# Fitting a nanobody to a mussel CARD protein

The surface this nanobody covers is mostly helical, with exposed hydrophobic side chains set among arginines, a lysine and polar residues. It belongs to a CARD domain-containing protein from Mytilus galloprovincialis. Every structure and outcome here is a computer prediction, and none has been measured.

Target sequence: MDRRDQKKLIRNLGRLVAETPTDPVVQYLVDKNILTSELAEDILYQNTSRNKIGQLVFTLARRGPKAFGGFVEALRFNDCEELAEALKCN

Starting nanobody: QVQLQESGGGLVQAGGSLRLSCVASGRLSDDDVSVWFRQAPGKERKFVAAIVGSFTWEAESVKGRFTISRDNAKNTVHLQMNSLKPEDTAVYYCHSYDVDTGKDYWGKGTQVTVSS

This is the structural model for those sequences.
């Protein structure tokens, strides 16, 4: 993931915890081959939104050049348009 | 160039506590991700806990027992380890990810041994 895009995720961690429907977003990312099933299990095993989002962001930062765009698409697919736009603009 | 040095490891009885410290030779940014990993003999290095800014998260196996914190004035990251178990026995590594450069920095590790 591009360093500029990683900063966008890091700067928005609080909002991501509050607004991200983590389970369906993670499933979308598996379906798009951005996350493996094993990585998704590690994320979804966490029992709080904070820990899920922390693991998701930490994992996505290392998943290659398509990970940020895929995450934005996952948010839009799950009706999180305002959050998706905030990530792109920041 | 950042160099990391861990301290605070040692031998402790089950149920005891230890506090690990990781001192960075360069300045840590609020945007840098600081992480503790651990590695038991013959096993893969595993995630323990992480901090960026005021945001923290931890592995399920240590939740409620370990707390990560950071003191930017001292360029130091801490791991407070409570209610220690023999399963926590490992070499603990400090890691820093500099988001501006994409570089990873690793300490040499500190041994934690928890006796039953």
């Amino acid at each position: 993931m591009d360093r500029r895009d990683q900063k966008k995720l890091i700067r928005n961690l609080g909002r991501l915890v509050a607004e991200t429907p983590t389970d369906p977003v993670v499933q979308y990312l598996v379906d798009k081959n951005i996350l493996t099933s094993e990585l998704a299990e590690d994320i979804l095993y966490q029992n709080t939104s904070r820990n899920k989002i922390g693991q998701l962001v930490f994992t996505l930062a290392r998943r290659g050049p398509k990970a940020f765009g895929g995450f934005v698409e996952a948010l839009r697919f799950n009706d999180c348009e305002e959050l998706a736009e905030a990530l792109k603009c920041n | 160039q950042v160099q990391l040095q861990e301290s605070g490891g040692g031998l402790v009885q089950a149920g005891g506590s230890l506090r690990l410290s990781c001192v960075a030779s360069g300045r840590l940014s609020d945007d840098d991700v600081s992480v503790w990993f651990r590695q038991a003999p013959g096993k893969e290095r595993k995630f323990v806990a992480a901090i960026v800014g005021s945001f923290t998260w931890e592995a399920e196996s240590v939740k409620g027992r370990f707390t990560i914190s950071r003191d930017n004035a001292k360029n130091t990251v801490h791991l407070q380890m409570n209610s220690l178990k023999p399963e926590d026995t490992a070499v603990y590594y400090c890691h820093s990810y500099d988001v501006d450069t994409g570089k990873d920095y690793w300490g040499k590790g500190t041994q934690v041994t928890v006796s039953s």

Numbering runs sequentially along each chain, with no antibody scheme. Changes are always in the binder, and target residues are marked as such. Each variant is built on and compared with the template, the best design so far.

## E58D/V99L

Q: Would swapping the template for E58D/V99L improve predicted binding?

A: No, it is a lateral move. In CDR2, D58 hydrogen-bonds to target N51, which E58 only grazes. In CDR3, L99 keeps valine's contact with target K7 and also reaches I10. These extra contacts bring no clear benefit, so the template stays.

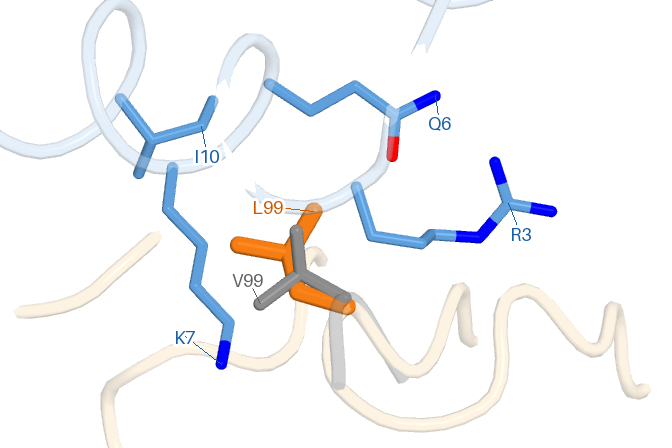
V99L near target R3, Q6, K7 and I10, with the old side chain gray, the new one orange and target residues blue. Only one of the repeated predictions is pictured each time, with dashes for its possible hydrogen bonds; the discussion ignores those that don't recur across predictions.

## G53R

Q: Does G53R undermine the template's modelled binding?

A: No, it keeps pace. G53 in CDR2 has no steady contact, while arginine brings a like charge near target R11. Binder D31 gains a salt bridge to R11, perhaps offsetting the repulsion. The template is unchanged.

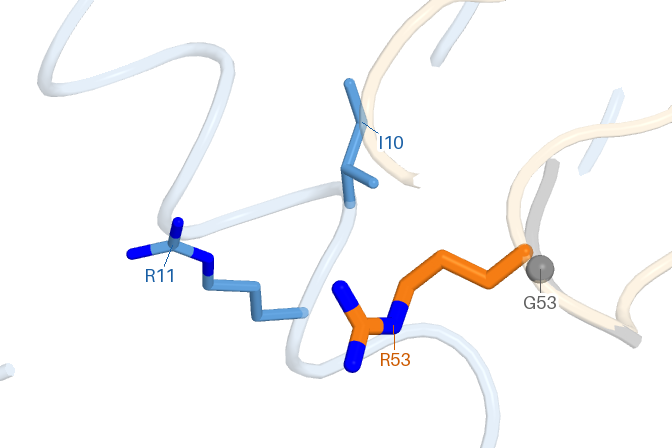
G53R beside target I10 and R11.

## T56P/G102Q

Q: How is predicted binding affected by T56P/G102Q?

A: Positively, and both changes enter the template. Each old residue only brushes the target. Now P56 in CDR2 makes a backbone hydrogen bond to target R50, possibly helped by a stiffer loop. Q102 in CDR3 rests on target R3 and hydrogen-bonds to Q6 and the M1 backbone. Either change could be responsible.

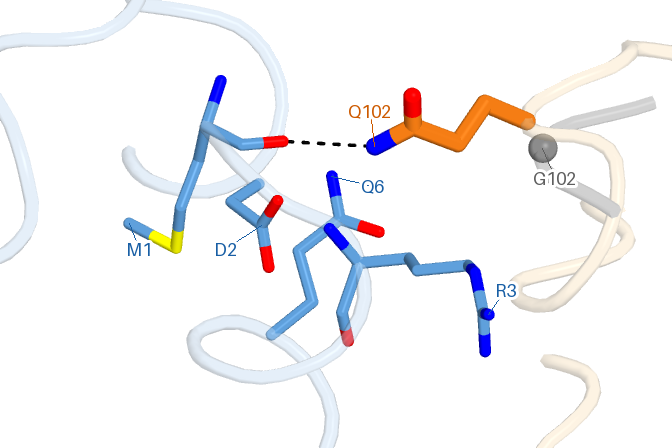
G102Q with target M1, D2, R3 and Q6.

## V33F

Q: Were the binder to carry V33F, how would it fare?

A: Likely better than the template, which it replaces. Valine in CDR1 touches target F58, whereas phenylalanine spans both I10 and F58. Covering more hydrophobic surface seems to outweigh losses elsewhere, including binder D31's salt bridge to target R11.

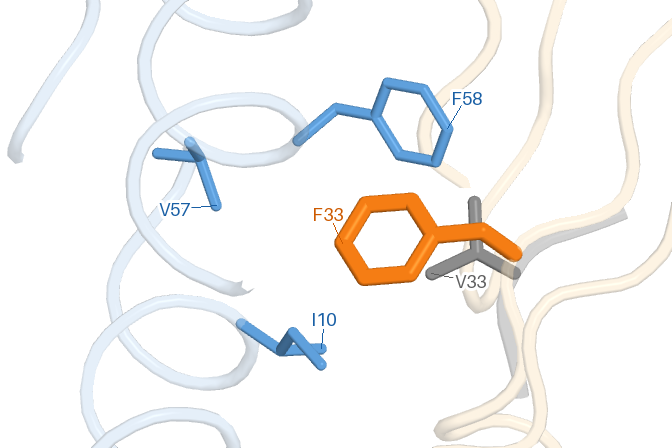
V33F among target I10, V57 and F58.

## W57F/E58Y

Q: Would trading the template for W57F/E58Y improve computed binding?

A: No, it is a setback, and the template stays. W57 in CDR2 lies against target N51, G54 and Q55, hydrogen-bonding to Q55. F57 keeps G54 but shifts toward target L13, V17 and R50, while Y58 retains the backbone bond to target N51. Binder V35 and F47 lose contact, suggesting a displaced interface that cannot be pinned on either change.

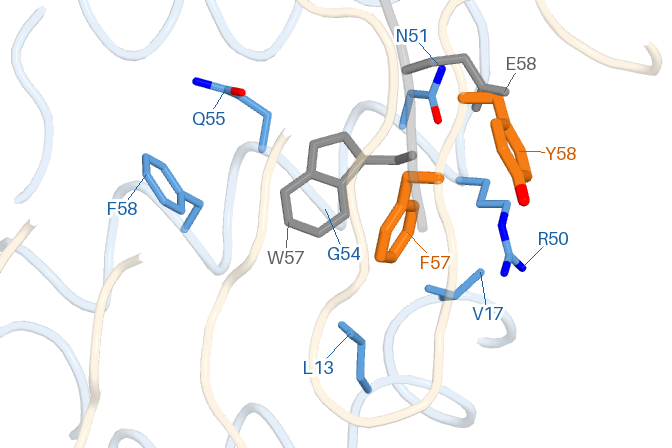
W57F/E58Y with target L13, V17, R50, N51, G54, Q55 and F58.

## V52R

Q: Does V52R undermine what the template does well?

A: Yes, predicted binding falls sharply, and the change is dropped. V52 in CDR2 sits against target I10. With arginine the complex cannot be placed reliably, so its contacts are unknown. A long, charged side chain may simply not fit there.

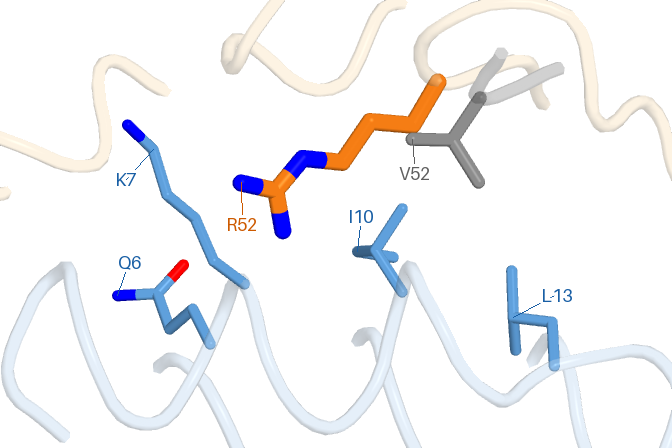
V52R near target Q6, K7, I10 and L13.

## G53R/V99T

Q: What does G53R/V99T do to modelled binding?

A: It improves it, and both changes are kept. R53 supplies a contact glycine lacks, leaning on target I10, presumably through its hydrocarbon stem. The more polar T99 only skims target R3, Q6 and K7, where valine packs. G53R alone was neutral on an earlier template, so the gain could reflect V99T, the pairing or the new surroundings.

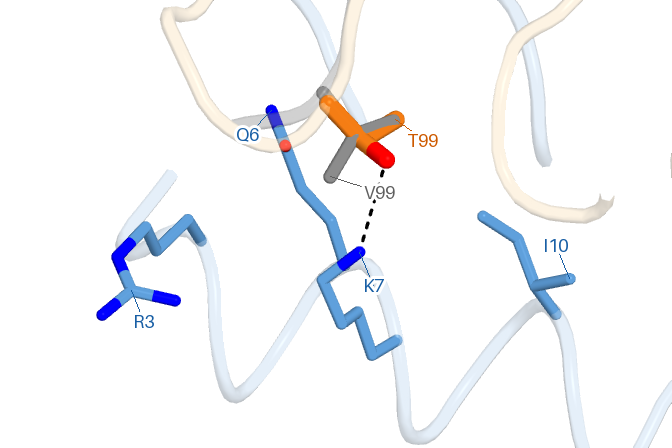
V99T with target R3, Q6, K7 and I10.

## F33W/D100E

Q: How would a binder carrying F33W/D100E fare?

A: Likely far worse than the template, which stands. W33 touches target I10, V57 and F58, just as F33 does here. In CDR3, E100 keeps aspartate's salt bridge to target K7 and adds one to R3. However, binder D31 loses its bridge to target K7, and binder Y97 its hydrogen bond to target Q6. The larger side chains may unsettle their neighbours.

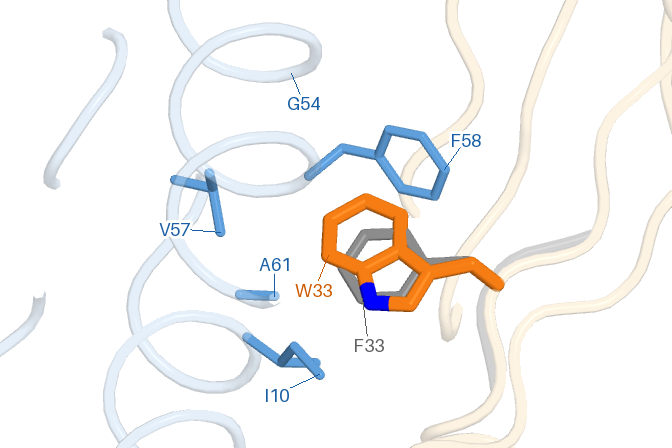
F33W among target I10, G54, V57, F58 and A61.

## F55Y/W57Q

Q: Would moving to F55Y/W57Q improve predicted binding?

A: No, it is a large setback, and neither change is kept. Y55 in CDR2 preserves phenylalanine's contacts with target L13, V17 and R50. Q57 still meets target G54 and Q55, but lacks tryptophan's packing on N51 and F58 and its hydrogen bond to Q55. Losing the ring is a plausible cause, though tyrosine may contribute.

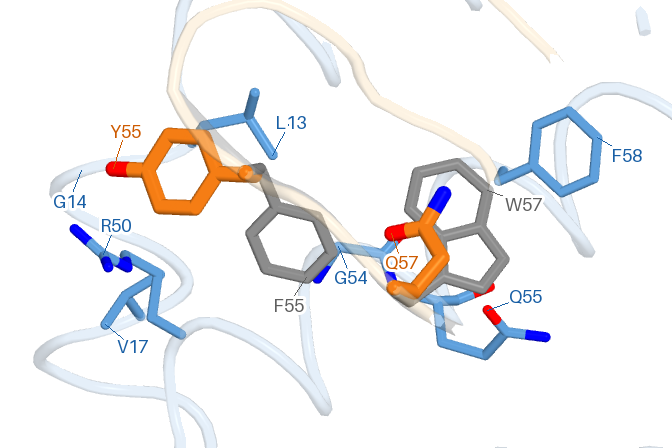
F55Y/W57Q, with the old binder laid onto the new pose, near target L13, V17, R50, G54, Q55 and F58.

## F55Y/E58Y

Q: Does F55Y/E58Y undermine the template's computed binding?

A: Yes, so the template stays. Y55 gains packing and a hydrogen bond to the backbone at target G14, but leaves V17. Y58 makes the same backbone bond to target N51 as glutamate. A hydroxyl may suit this hydrophobic patch poorly, but E58Y has also featured in a setback before, so the cause is unresolved.

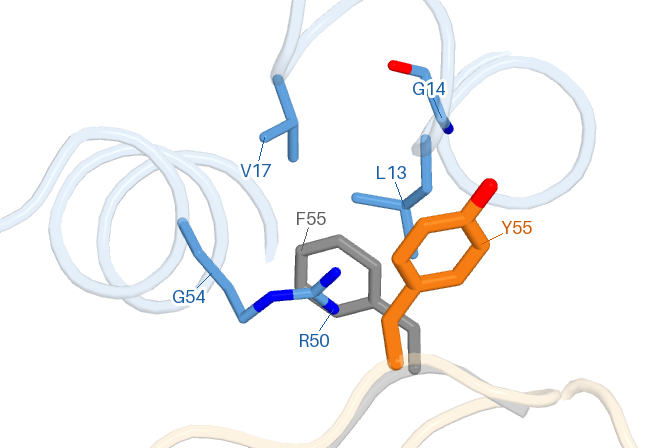
F55Y with target L13, G14, V17, R50 and G54.

## V52H

Q: How does predicted binding respond to V52H?

A: Very negatively, and valine stays. Histidine still touches target I10, but binder R53 loses I10 and binder F33 loses target V57. Taken with V52R, this suggests a tight spot that tolerates bulk or polarity badly.

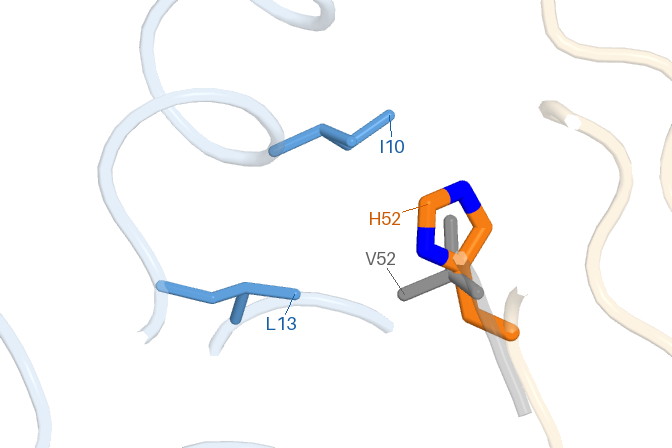
V52H beside target I10 and L13.

## W57F

Q: Were the binder to carry W57F alone, how would it compare?

A: Likely better, and it becomes the template. F57 gives up the hydrogen bond to target Q55 but keeps tryptophan's packing on N51, G54, Q55 and F58. Binder F55 gains target G54, and framework E60 reaches target Y45 and Q46, so the smaller ring may allow closer seating. The earlier W57F/E58Y setback may thus stem from E58Y, although the template differed.

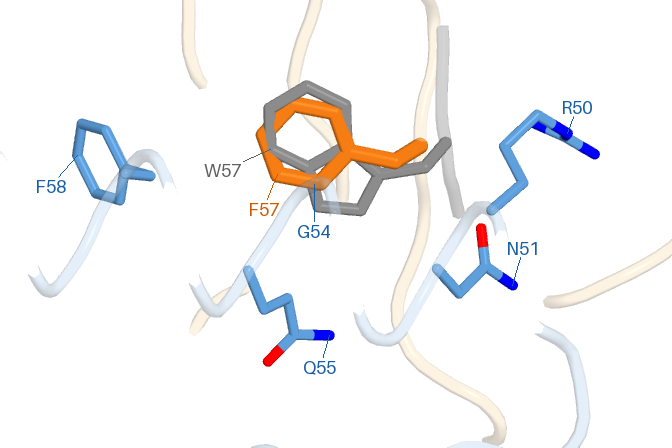
W57F with target R50, N51, G54, Q55 and F58.

## F55W/D104W

Q: Would exchanging the template for F55W/D104W improve modelled binding?

A: No, it is a major step back, and both changes are discarded. W55 trades target G54 for G14. In CDR3, W104 packs against target F58 and R62, but forfeits aspartate's salt bridge to R62. Binder D31 also loses its bridge to target K7. Added bulk seems a poor substitute for these charge pairs.

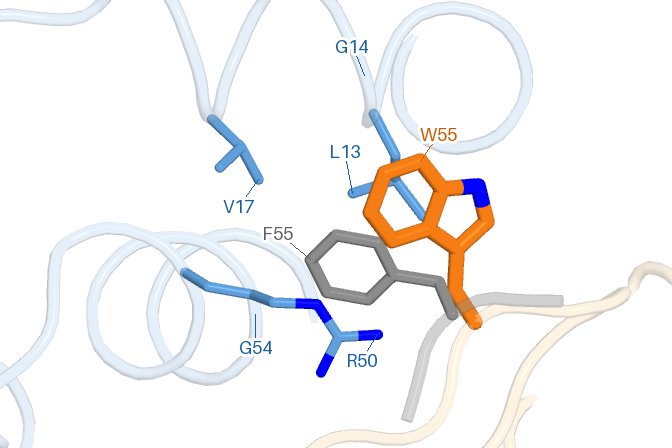
F55W with target L13, G14, V17, R50 and G54.

## F33I/P56N

Q: Does F33I/P56N undermine the template's predicted binding?

A: Yes, severely, so the template holds. I33 still touches target I10 and F58, and N56 retains the backbone bond to target R50. Yet binder V35 and F47 lose their packing, and binder E60 leaves target Y45. Ring shape or proline rigidity may matter, but the local contacts do not explain the drop.

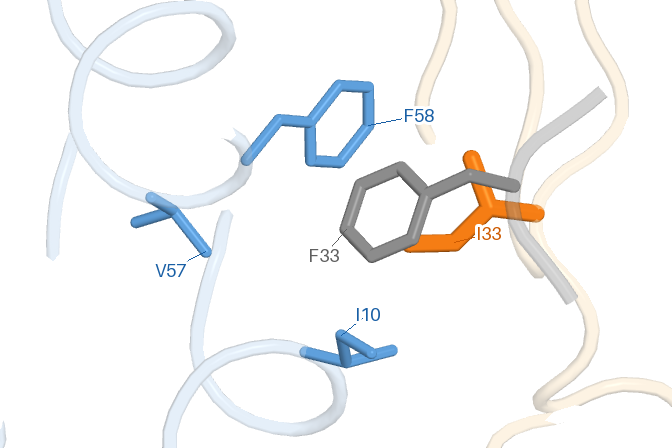
F33I among target I10, V57 and F58.

## F55W

Q: How is computed binding affected by F55W alone?

A: Negatively, and phenylalanine stays. Tryptophan keeps target L13, V17 and R50 but again exchanges G54 for G14, and new contacts elsewhere do not compensate. The larger ring probably fits less well. The steeper fall with F55W/D104W suggests that D104W carries its own cost.

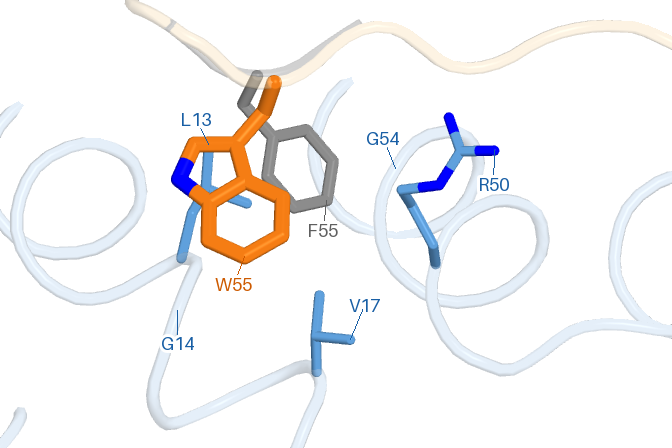
F55W on its own, near target L13, G14, V17, R50 and G54.

## Y97E

Q: With Y97E, how would the binder fare against the template?

A: Likely much worse, so the change is not kept. Y97 in CDR3 hydrogen-bonds to target Q6 and packs against Q6 and R62. Glutamate forms a salt bridge to R62 but abandons Q6. Binder T99 and D100 also lose their bonds to target K7, and binder Q102 its bond to target M1, suggesting that tyrosine positions the loop.

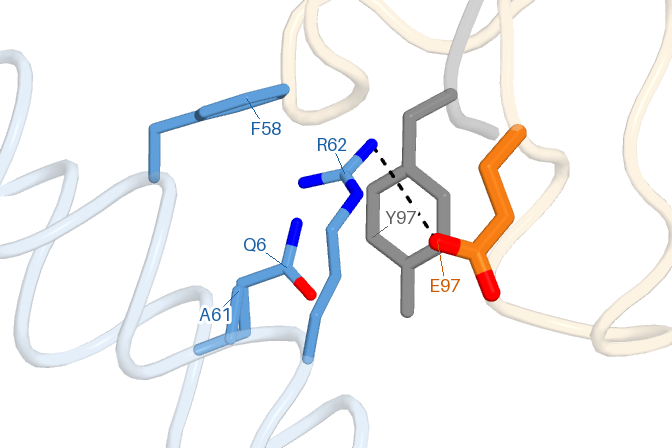
Y97E with target Q6, F58, A61 and R62.

## What this target wants

The best design carries V33F/G53R/T56P/W57F/V99T/G102Q. It is predicted to bind far better than the starting nanobody, with a confidently modelled interface.

Final sequence: QVQLQESGGGLVQAGGSLRLSCVASGRLSDDDFSVWFRQAPGKERKFVAAIVRSFPFEAESVKGRFTISRDNAKNTVHLQMNSLKPEDTAVYYCHSYDTDTQKDYWGKGTQVTVSS

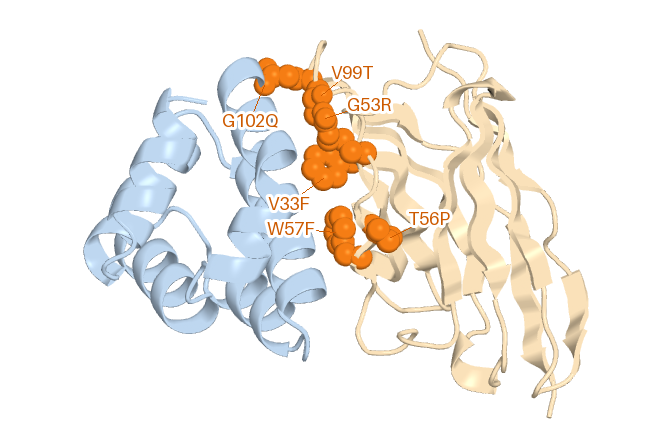
The whole final complex, with the target pale blue, the binder pale orange and side chains that differ from the start as orange spheres.

The predictions favor a closely fitted hydrophobic core. Binder F33 spans target I10 and F58, with compact V52 and the stem of R53 also on I10. Binder F55 covers target L13 and V17, and binder F57 lies over target G54, Q55 and F58. Phenylalanine does best among the residues tried at 33, 55 and 57.

Around that core, they favor polar partners. Binder D31, T99 and D100 meet target K7, and binder D104 pairs with target R62. Binder Y97 bonds to target Q6, Q102 to the target's M1 backbone, and E60 to the target loop at Q46 and N47. Binder P56 and E58 make backbone bonds to target R50 and N51.

They disfavor large polar residues at binder position 52, tryptophan at 55 and glutamate at 97. Tyrosine at 55 or 58 and loss of the acid at 104 also look unfavorable, though these are seen only in paired changes. A new hydrogen bond or salt bridge is not enough when the surrounding contacts give way.